The target is a bacterial thioredoxin, a small protein that reduces disulfide bonds through a pair of cysteines. The site takes in the region around those cysteines, the helix that follows and neighbouring loops. The binder is a nanobody, numbered sequentially along its chain.

Target sequence: MSEEQMLILDDENFYNKTRSGLILVDFYADWCGPCKMLAPVLEAAAARLGSKATIAKLDIDASHKIAGSFQVTSVPTMILFKDGKEVNRLVGLRDEEAIVNFVLAAQ

Starting nanobody: EVQLVESGGGLVQAGGSLRLFCAASGFTLSNYVAAWLRQAPGKRREWVALIFSSGNTRYADSVKDRFTISRDNAKNTVSLQMNSLKPEDTAIYFCARVYDESRALWGQGTQVTVSS

Co-folded model of the target and the binder:
Amino acid sequence: MSEEQMLILDDENFYNKTRSGLILVDFYADWCGPCKMLAPVLEAAAARLGSKATIAKLDIDASHKIAGSFQVTSVPTMILFKDGKEVNRLVGLRDEEAIVNFVLAAQ
Amino acid sequence: EVQLVESGGGLVQAGGSLRLFCAASGFTLSNYVAAWLRQAPGKRREWVALIFSSGNTRYADSVKDRFTISRDNAKNTVSLQMNSLKPEDTAIYFCARVYDESRALWGQGTQVTVSS
Repeated sequence: MSEEQMLILDDENFYNKTRSGLILVDFYADWCGPCKMLAPVLEAAAARLGSKATIAKLDIDASHKIAGSFQVTSVPTMILFKDGKEVNRLVGLRDEEAIVNFVLAAQ
Repeated sequence: EVQLVESGGGLVQAGGSLRLFCAASGFTLSNYVAAWLRQAPGKRREWVALIFSSGNTRYADSVKDRFTISRDNAKNTVSLQMNSLKPEDTAIYFCARVYDESRALWGQGTQVTVSS
């Protein structure tokens, strides 16, 4: 659908793609209902954030190593990385405004 | 006891309208994201409309501009106004309280049937 607007992360590219900048990573699963509800919210948030931050997605069923190393036990979980380091996280479905404010607070 | 109870389903002609209601008990619904979902025969359950605690709403593309989700905080209810109904809208409609995958609370569902 809107795959070309979201960066897709996996066990192979995670560290290279999260090394610099402000990146919000949505840890999700295909069987997760709230994750599907979150998808259009993230698209809107990405549009508002523009070049200030990147929103990316990681499928926890396809990328067990990364999901395990960050101890993701619930989906959706959004983890915010700044220059390669986790600085905060949100668990569960959130509104666009909450996500944008969450990301920008870490600038 | 925490529960959600849907009502208002029924049989309606294509092009018609129907309003569904969802009553919450045992918790304050406005503190959560509330959703309407539907499941047609042989299909996966799909979300239809969301209302966030902020009052902001979102809709699936298939129902945008035809369905309206709203909340009545005094009655602790959420409703779904469905206009310009199509046979493709035939499904069991569920009300849900949504957090993450493990903490969703669901109602029992109410049948909506749209005839040609």

All structures and changes in binding described here are computed, and none has been checked by experiment. Each mutant is compared with its parent, the best design up to that point.

## Two tryptophans

What happens with p.Arg58Trp + p.Glu101Trp, in CDR2 and CDR3? Predicted binding is far weaker. In the parent, Arg58 touches target Val41 and forms a salt bridge with target Glu96. The binder's Glu101 lies against target Trp31, Cys32 and Pro34 and hydrogen-bonds to the backbone of Gly33 and Val75. The mutant cannot be placed reliably, and either bulky ring could be responsible.

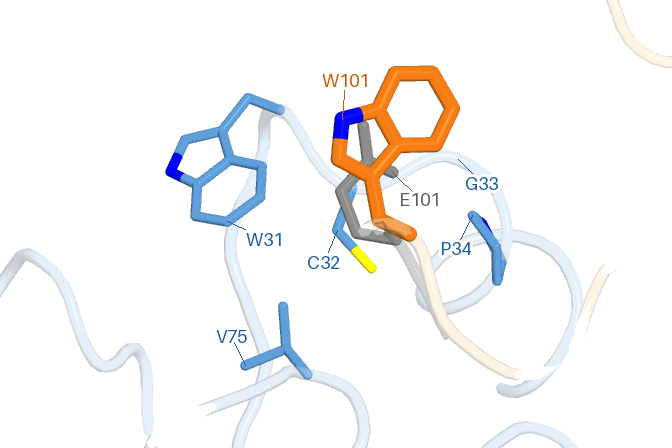
The p.Glu101Trp mutation near target Trp31, Cys32, Pro34 and Val75, with the old side chain gray, the new one orange and target residues blue. These views use one predicted model apiece and draw its polar contacts as dashes; the text goes by what most predictions agree on, which may be fewer bonds.

## Tyrosine at 54

How does p.Ser54Tyr in CDR2 fare? It is predicted to impair binding severely. The parent's serine hydrogen-bonds to target Asp95, whereas the mutant has no dependable binding mode. Tyrosine also has a hydroxyl, but probably holds it too far out to serve the same purpose.

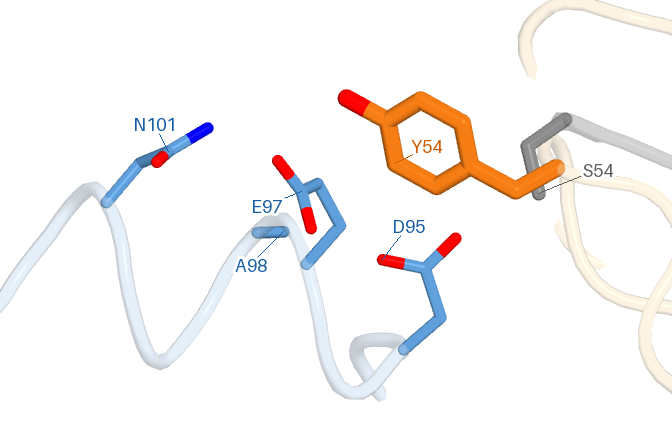
The p.Ser54Tyr mutation with target Asp95, Glu97, Ala98 and Asn101.

## Aspartate at 98

What does p.Val98Asp do in CDR3? Predicted affinity decreases sharply. Val98 sits among target Pro34, Met37 and Leu93, all nonpolar, and with aspartate the model finds no convincing complex. Burying a carboxylate there would strip away its water without offering a polar partner, a likely reason for the loss.

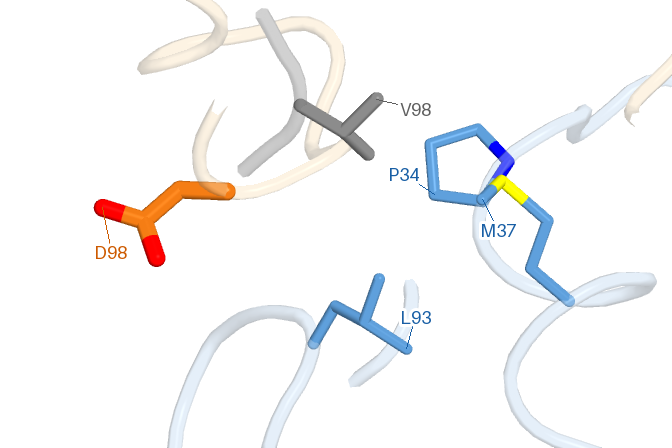
The p.Val98Asp mutation with target Pro34, Met37 and Leu93.

## Glycine at 35

Does p.Ala35Gly, which removes one methyl group from CDR1, matter? Predicted binding is much weaker. Ala35 only grazes target Met37, so that contact hardly explains why the mutant's placement becomes uncertain. Glycine may loosen the nanobody's own structure.

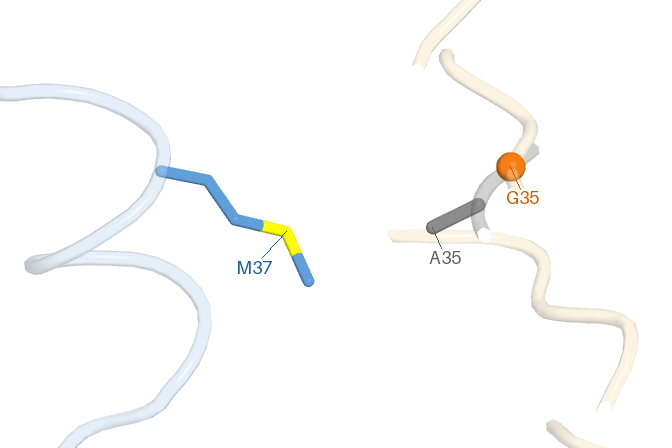
The p.Ala35Gly mutation beside target Met37.

## Proline at 101

How does CDR3 respond to p.Glu101Pro? The mutation is predicted to impair binding greatly, and no trustworthy complex emerges. The parent's Glu101 makes a backbone-to-backbone hydrogen bond with target Val75. Proline lacks an amide hydrogen and restricts the backbone, so it may disrupt this pairing.

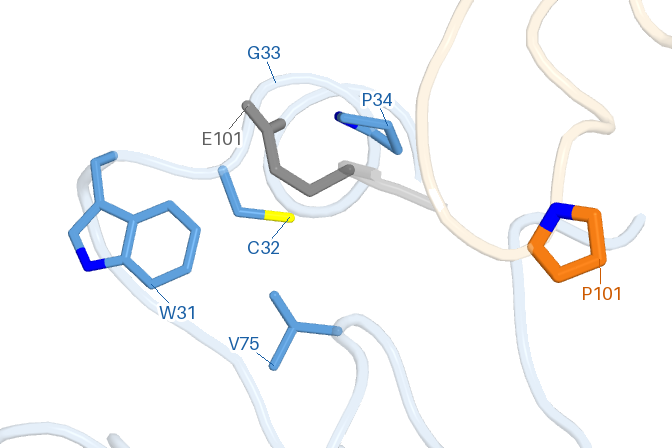
The p.Glu101Pro mutant laid onto the parent's pose, near target Trp31, Cys32, Pro34 and Val75.

## Valine at 52, glutamate at 58

What follows from p.Phe52Val + p.Arg58Glu, both in CDR2? Predicted affinity decreases steeply, with no reliable docking. Valine is probably too short to cover target Leu93, Arg94 and Asp95 as Phe52 does. Glutamate would put a like charge near target Glu96, the former partner of Arg58. The two effects cannot be separated here.

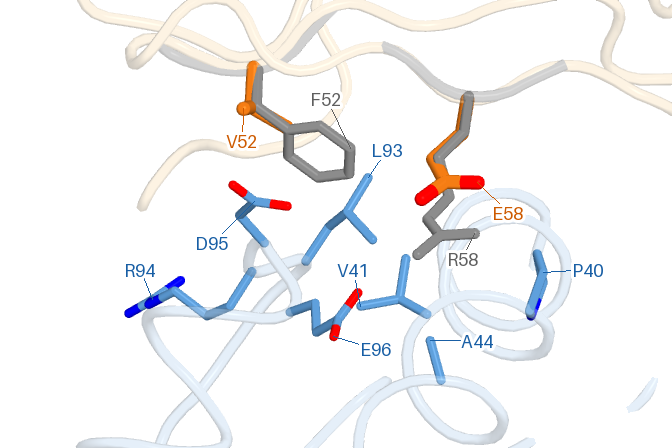
The p.Phe52Val + p.Arg58Glu mutant laid onto the parent's pose, near target Val41, Leu93, Arg94, Asp95 and Glu96.

## Asparagine at 54

What about p.Ser54Asn? Predicted binding is weaker. Asparagine keeps the hydrogen bond to target Asp95, but the binder's nearby Asn56 no longer rests against that residue. Together with the tyrosine mutant, this suggests that position 54 has little room for anything larger than serine.

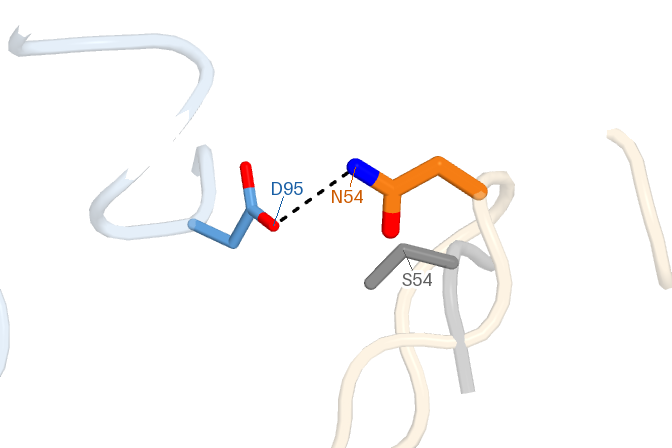
The p.Ser54Asn mutation beside target Asp95.

## Valine at 50

What is the effect of p.Leu50Val in CDR2? Predicted affinity decreases greatly. Leu50 presses against target Met37 in the parent, and the mutant has no well-defined position on the target. Valine is nonpolar too, but it is shorter and may fail to reach the methionine.

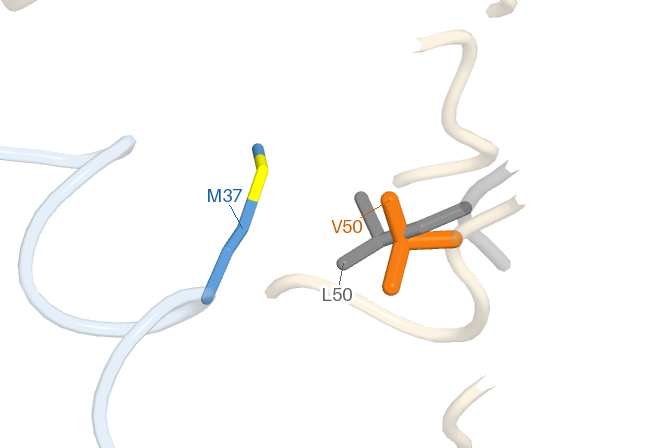
The p.Leu50Val mutation beside target Met37.

## Tyrosine at 52

What does the extra hydroxyl of p.Phe52Tyr do? It is predicted to impair binding severely. The parent's ring lies along target Leu93, Arg94 and Asp95, while the mutant yields no credible arrangement. The hydroxyl may crowd a snug fit or be buried without a partner.

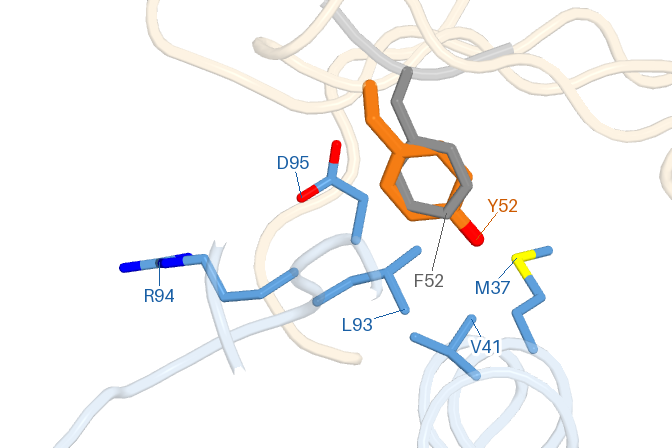
The p.Phe52Tyr mutation with target Met37, Val41, Leu93, Arg94 and Asp95.

## Glutamine at 100

How does p.Asp100Gln in CDR3 compare? Predicted binding is weaker. Asp100 hydrogen-bonds to target Ser74, and the longer, neutral glutamine may reproduce that bond poorly. The mutant's placement is too uncertain to tell.

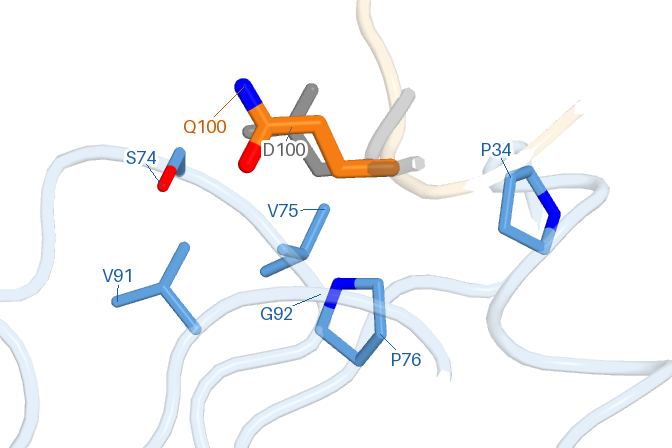
The p.Asp100Gln mutation with target Ser74, Val75, Pro76 and their neighbours.

## Phenylalanine at 50

And p.Leu50Phe? Predicted binding is again far weaker, without a dependable model of the complex. A rigid ring may crowd target Met37 where leucine fits. Since both a smaller and a larger nonpolar residue lose, shape seems to count at this position as well as hydrophobicity.

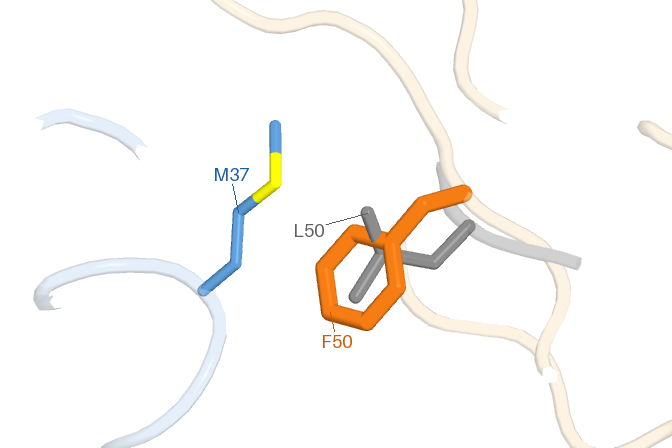
The p.Leu50Phe mutation beside target Met37.

## Phenylalanine at 99

What does removing a hydroxyl with p.Tyr99Phe do in CDR3? Predicted affinity increases, and this mutant becomes the parent. Phe99 keeps the backbone hydrogen bond that Tyr99 makes with target Leu93 and adds contacts with target Val91 and Gly92. Without its polar tip, the ring can apparently settle closer to this nonpolar surface.

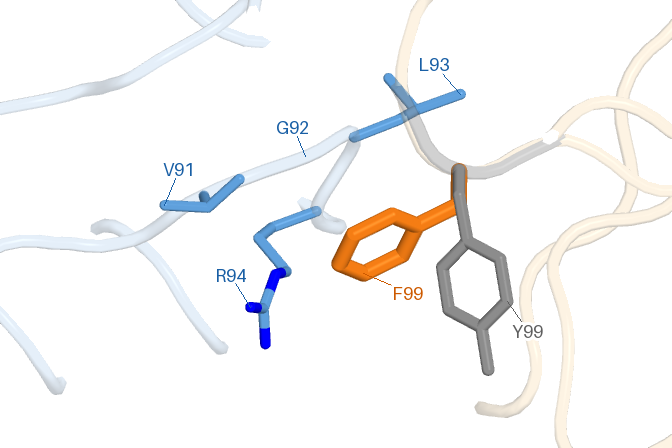
The p.Tyr99Phe mutation with target Val91, Gly92, Leu93 and Arg94.

## Tyrosine at 58

What happens with p.Arg58Tyr? It is predicted to improve binding and is carried forward. The salt bridge to target Glu96 goes, but tyrosine keeps the contact with target Val41, reaches Pro40 and hydrogen-bonds to Asp95 and Glu96. A ring with a polar tip seems to suit this boundary between nonpolar and acidic surface.

Elsewhere, binder Trp47 gains contact with target Lys36 and binder Glu101 with target Ser74, while binder Val98 loses target Pro34.

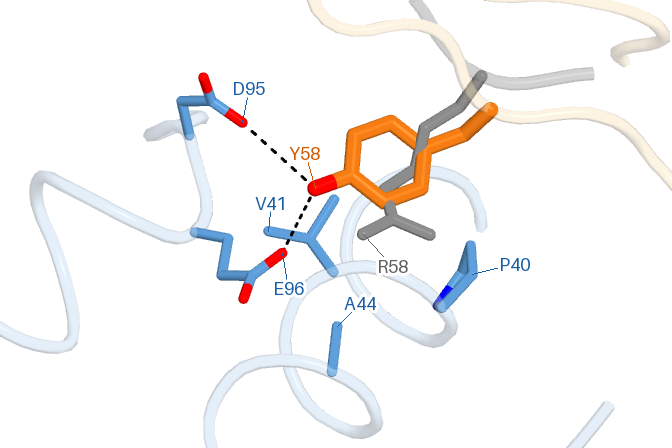
The p.Arg58Tyr mutation with target Pro40, Val41, Asp95 and Glu96.

## Aspartate at 56

How does the interface take p.Asn56Asp in CDR2? Predicted affinity decreases sharply. Asn56 touches and hydrogen-bonds to target Asp95, whereas aspartate puts a negative charge beside it, making repulsion the likely cause. The binder's Tyr58 also loses its bond to Asp95, and contacts shift around binder Val98 and Glu101.

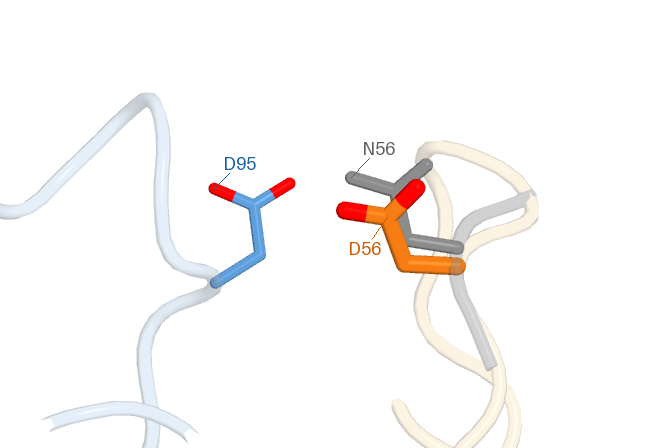
The p.Asn56Asp mutation beside target Asp95.

## Serine at 56, alanine at 101

What comes of p.Asn56Ser + p.Glu101Ala? Predicted binding is stronger, and the pair enters the parent. Ser56 retains a hydrogen bond to target Asp95. Ala101 still touches target Trp31 and Cys32 and pairs with the backbone of Val75, but gives up glutamate's other contacts with Ser74 and Val75. The binder's Tyr58 loses its bonds to the side chains of target Asp95 and Glu96.

These losses do not explain the gain, and neither mutation can be credited alone. They do suggest that the glutamate side chain is dispensable.

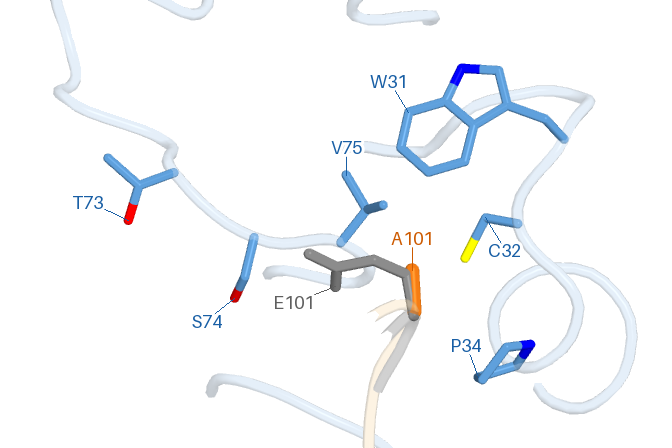
The p.Glu101Ala mutation with target Trp31, Cys32, Pro34, Ser74 and Val75.

## Arginine at 58

What does the reversion p.Tyr58Arg do in this setting? It is predicted to impair binding. The parent's Tyr58 touches target Val41 and hydrogen-bonds to the backbone of Glu96. Arginine keeps the Val41 contact and restores the salt bridge, and binder Val98 regains target Pro34. An exposed salt bridge competes with water, which may be why it is worth less than tyrosine's fit.

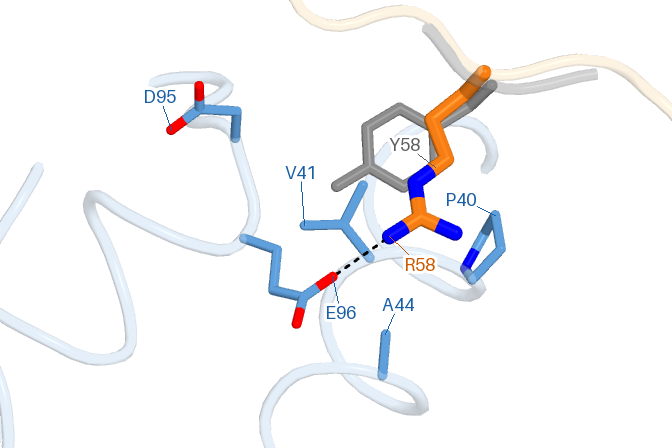
The p.Tyr58Arg mutation with target Pro40, Val41, Asp95 and Glu96.

## Valine at 58, methionine at 98

How does p.Tyr58Val + p.Val98Met fare? Predicted binding is much weaker. Val58 touches only target Pro40, losing Val41 and the bond to Glu96. Met98 keeps target Met37 and reaches Pro34, but loses Leu93. Both positions give something up, so the blame cannot be assigned to one.

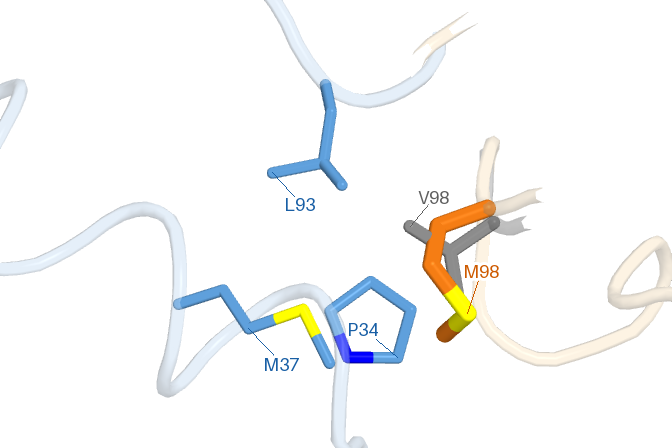
The p.Val98Met mutation with target Pro34, Met37 and Leu93.

## Phenylalanine at 58

What is the result of p.Tyr58Phe? Predicted affinity decreases. The ring contacts target Pro40 and Val41 but cannot hydrogen-bond to the backbone of Glu96. The hydroxyl therefore seems useful here, although removing the same group helps at binder position 99, where the ring meets different surroundings.

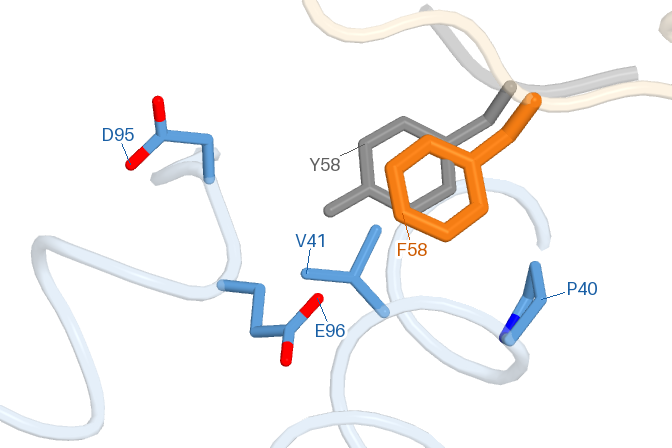
The p.Tyr58Phe mutation with target Pro40, Val41, Asp95 and Glu96.

## Isoleucine at 104

What does p.Ala104Ile do in CDR3? It is predicted to improve binding and is kept. Ala104 has no consistent contact with the target, whereas isoleucine reaches target Pro34, which binder Val98 also touches again. The larger side chain probably extends the nonpolar contact around the proline.

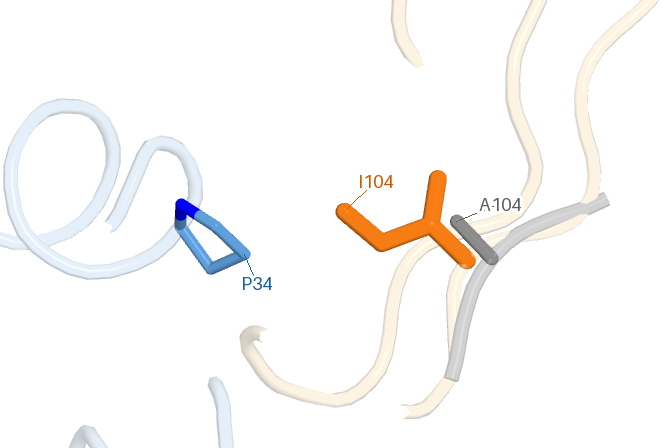
The p.Ala104Ile mutation beside target Pro34.

## The resulting nanobody

The best design overall carries p.Asn56Ser + p.Arg58Tyr + p.Tyr99Phe + p.Glu101Ala + p.Ala104Ile. Its predicted binding is far stronger than that of the starting nanobody, and its interface is modelled with confidence.

Final nanobody: EVQLVESGGGLVQAGGSLRLFCAASGFTLSNYVAAWLRQAPGKRREWVALIFSSGSTYYADSVKDRFTISRDNAKNTVSLQMNSLKPEDTAIYFCARVFDASRILWGQGTQVTVSS

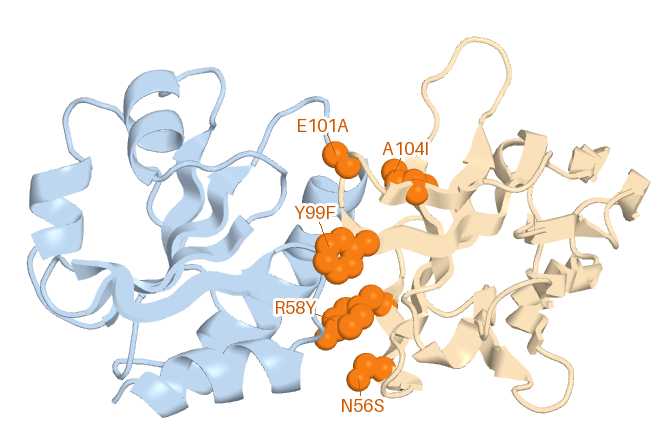
The whole final complex, with the target pale blue, the binder pale orange and side chains that differ from the start as orange spheres.

## What this thioredoxin asks of a binder

The predictions favor closely fitted nonpolar side chains over target Pro34, Met37 and Leu93. The binder supplies Leu50, Phe52, Val98 and Ile104, supported by Val33 and the framework residues Leu37 and Trp47. Phenylalanine is preferred to tyrosine at both 52 and 99, the latter covering target Val91 and Gly92. Binder positions 99 and 101 also make backbone hydrogen bonds to target Leu93 and Val75, and alanine suffices at 101.

Beside target Asp95, the predictions favor small, neutral hydrogen-bonding residues, with serine at 54 and serine or asparagine at 56. Tyrosine is the best residue tried at 58, against target Pro40 and Val41. Its hydroxyl appears to help, though its hydrogen bonds vary between models and are not evident in the final one.

The predictions disfavor negative charge at binder positions 56 and 98, larger residues at 54, either valine or phenylalanine at 50, glycine at 35, glutamine in place of Asp100 and proline at 101.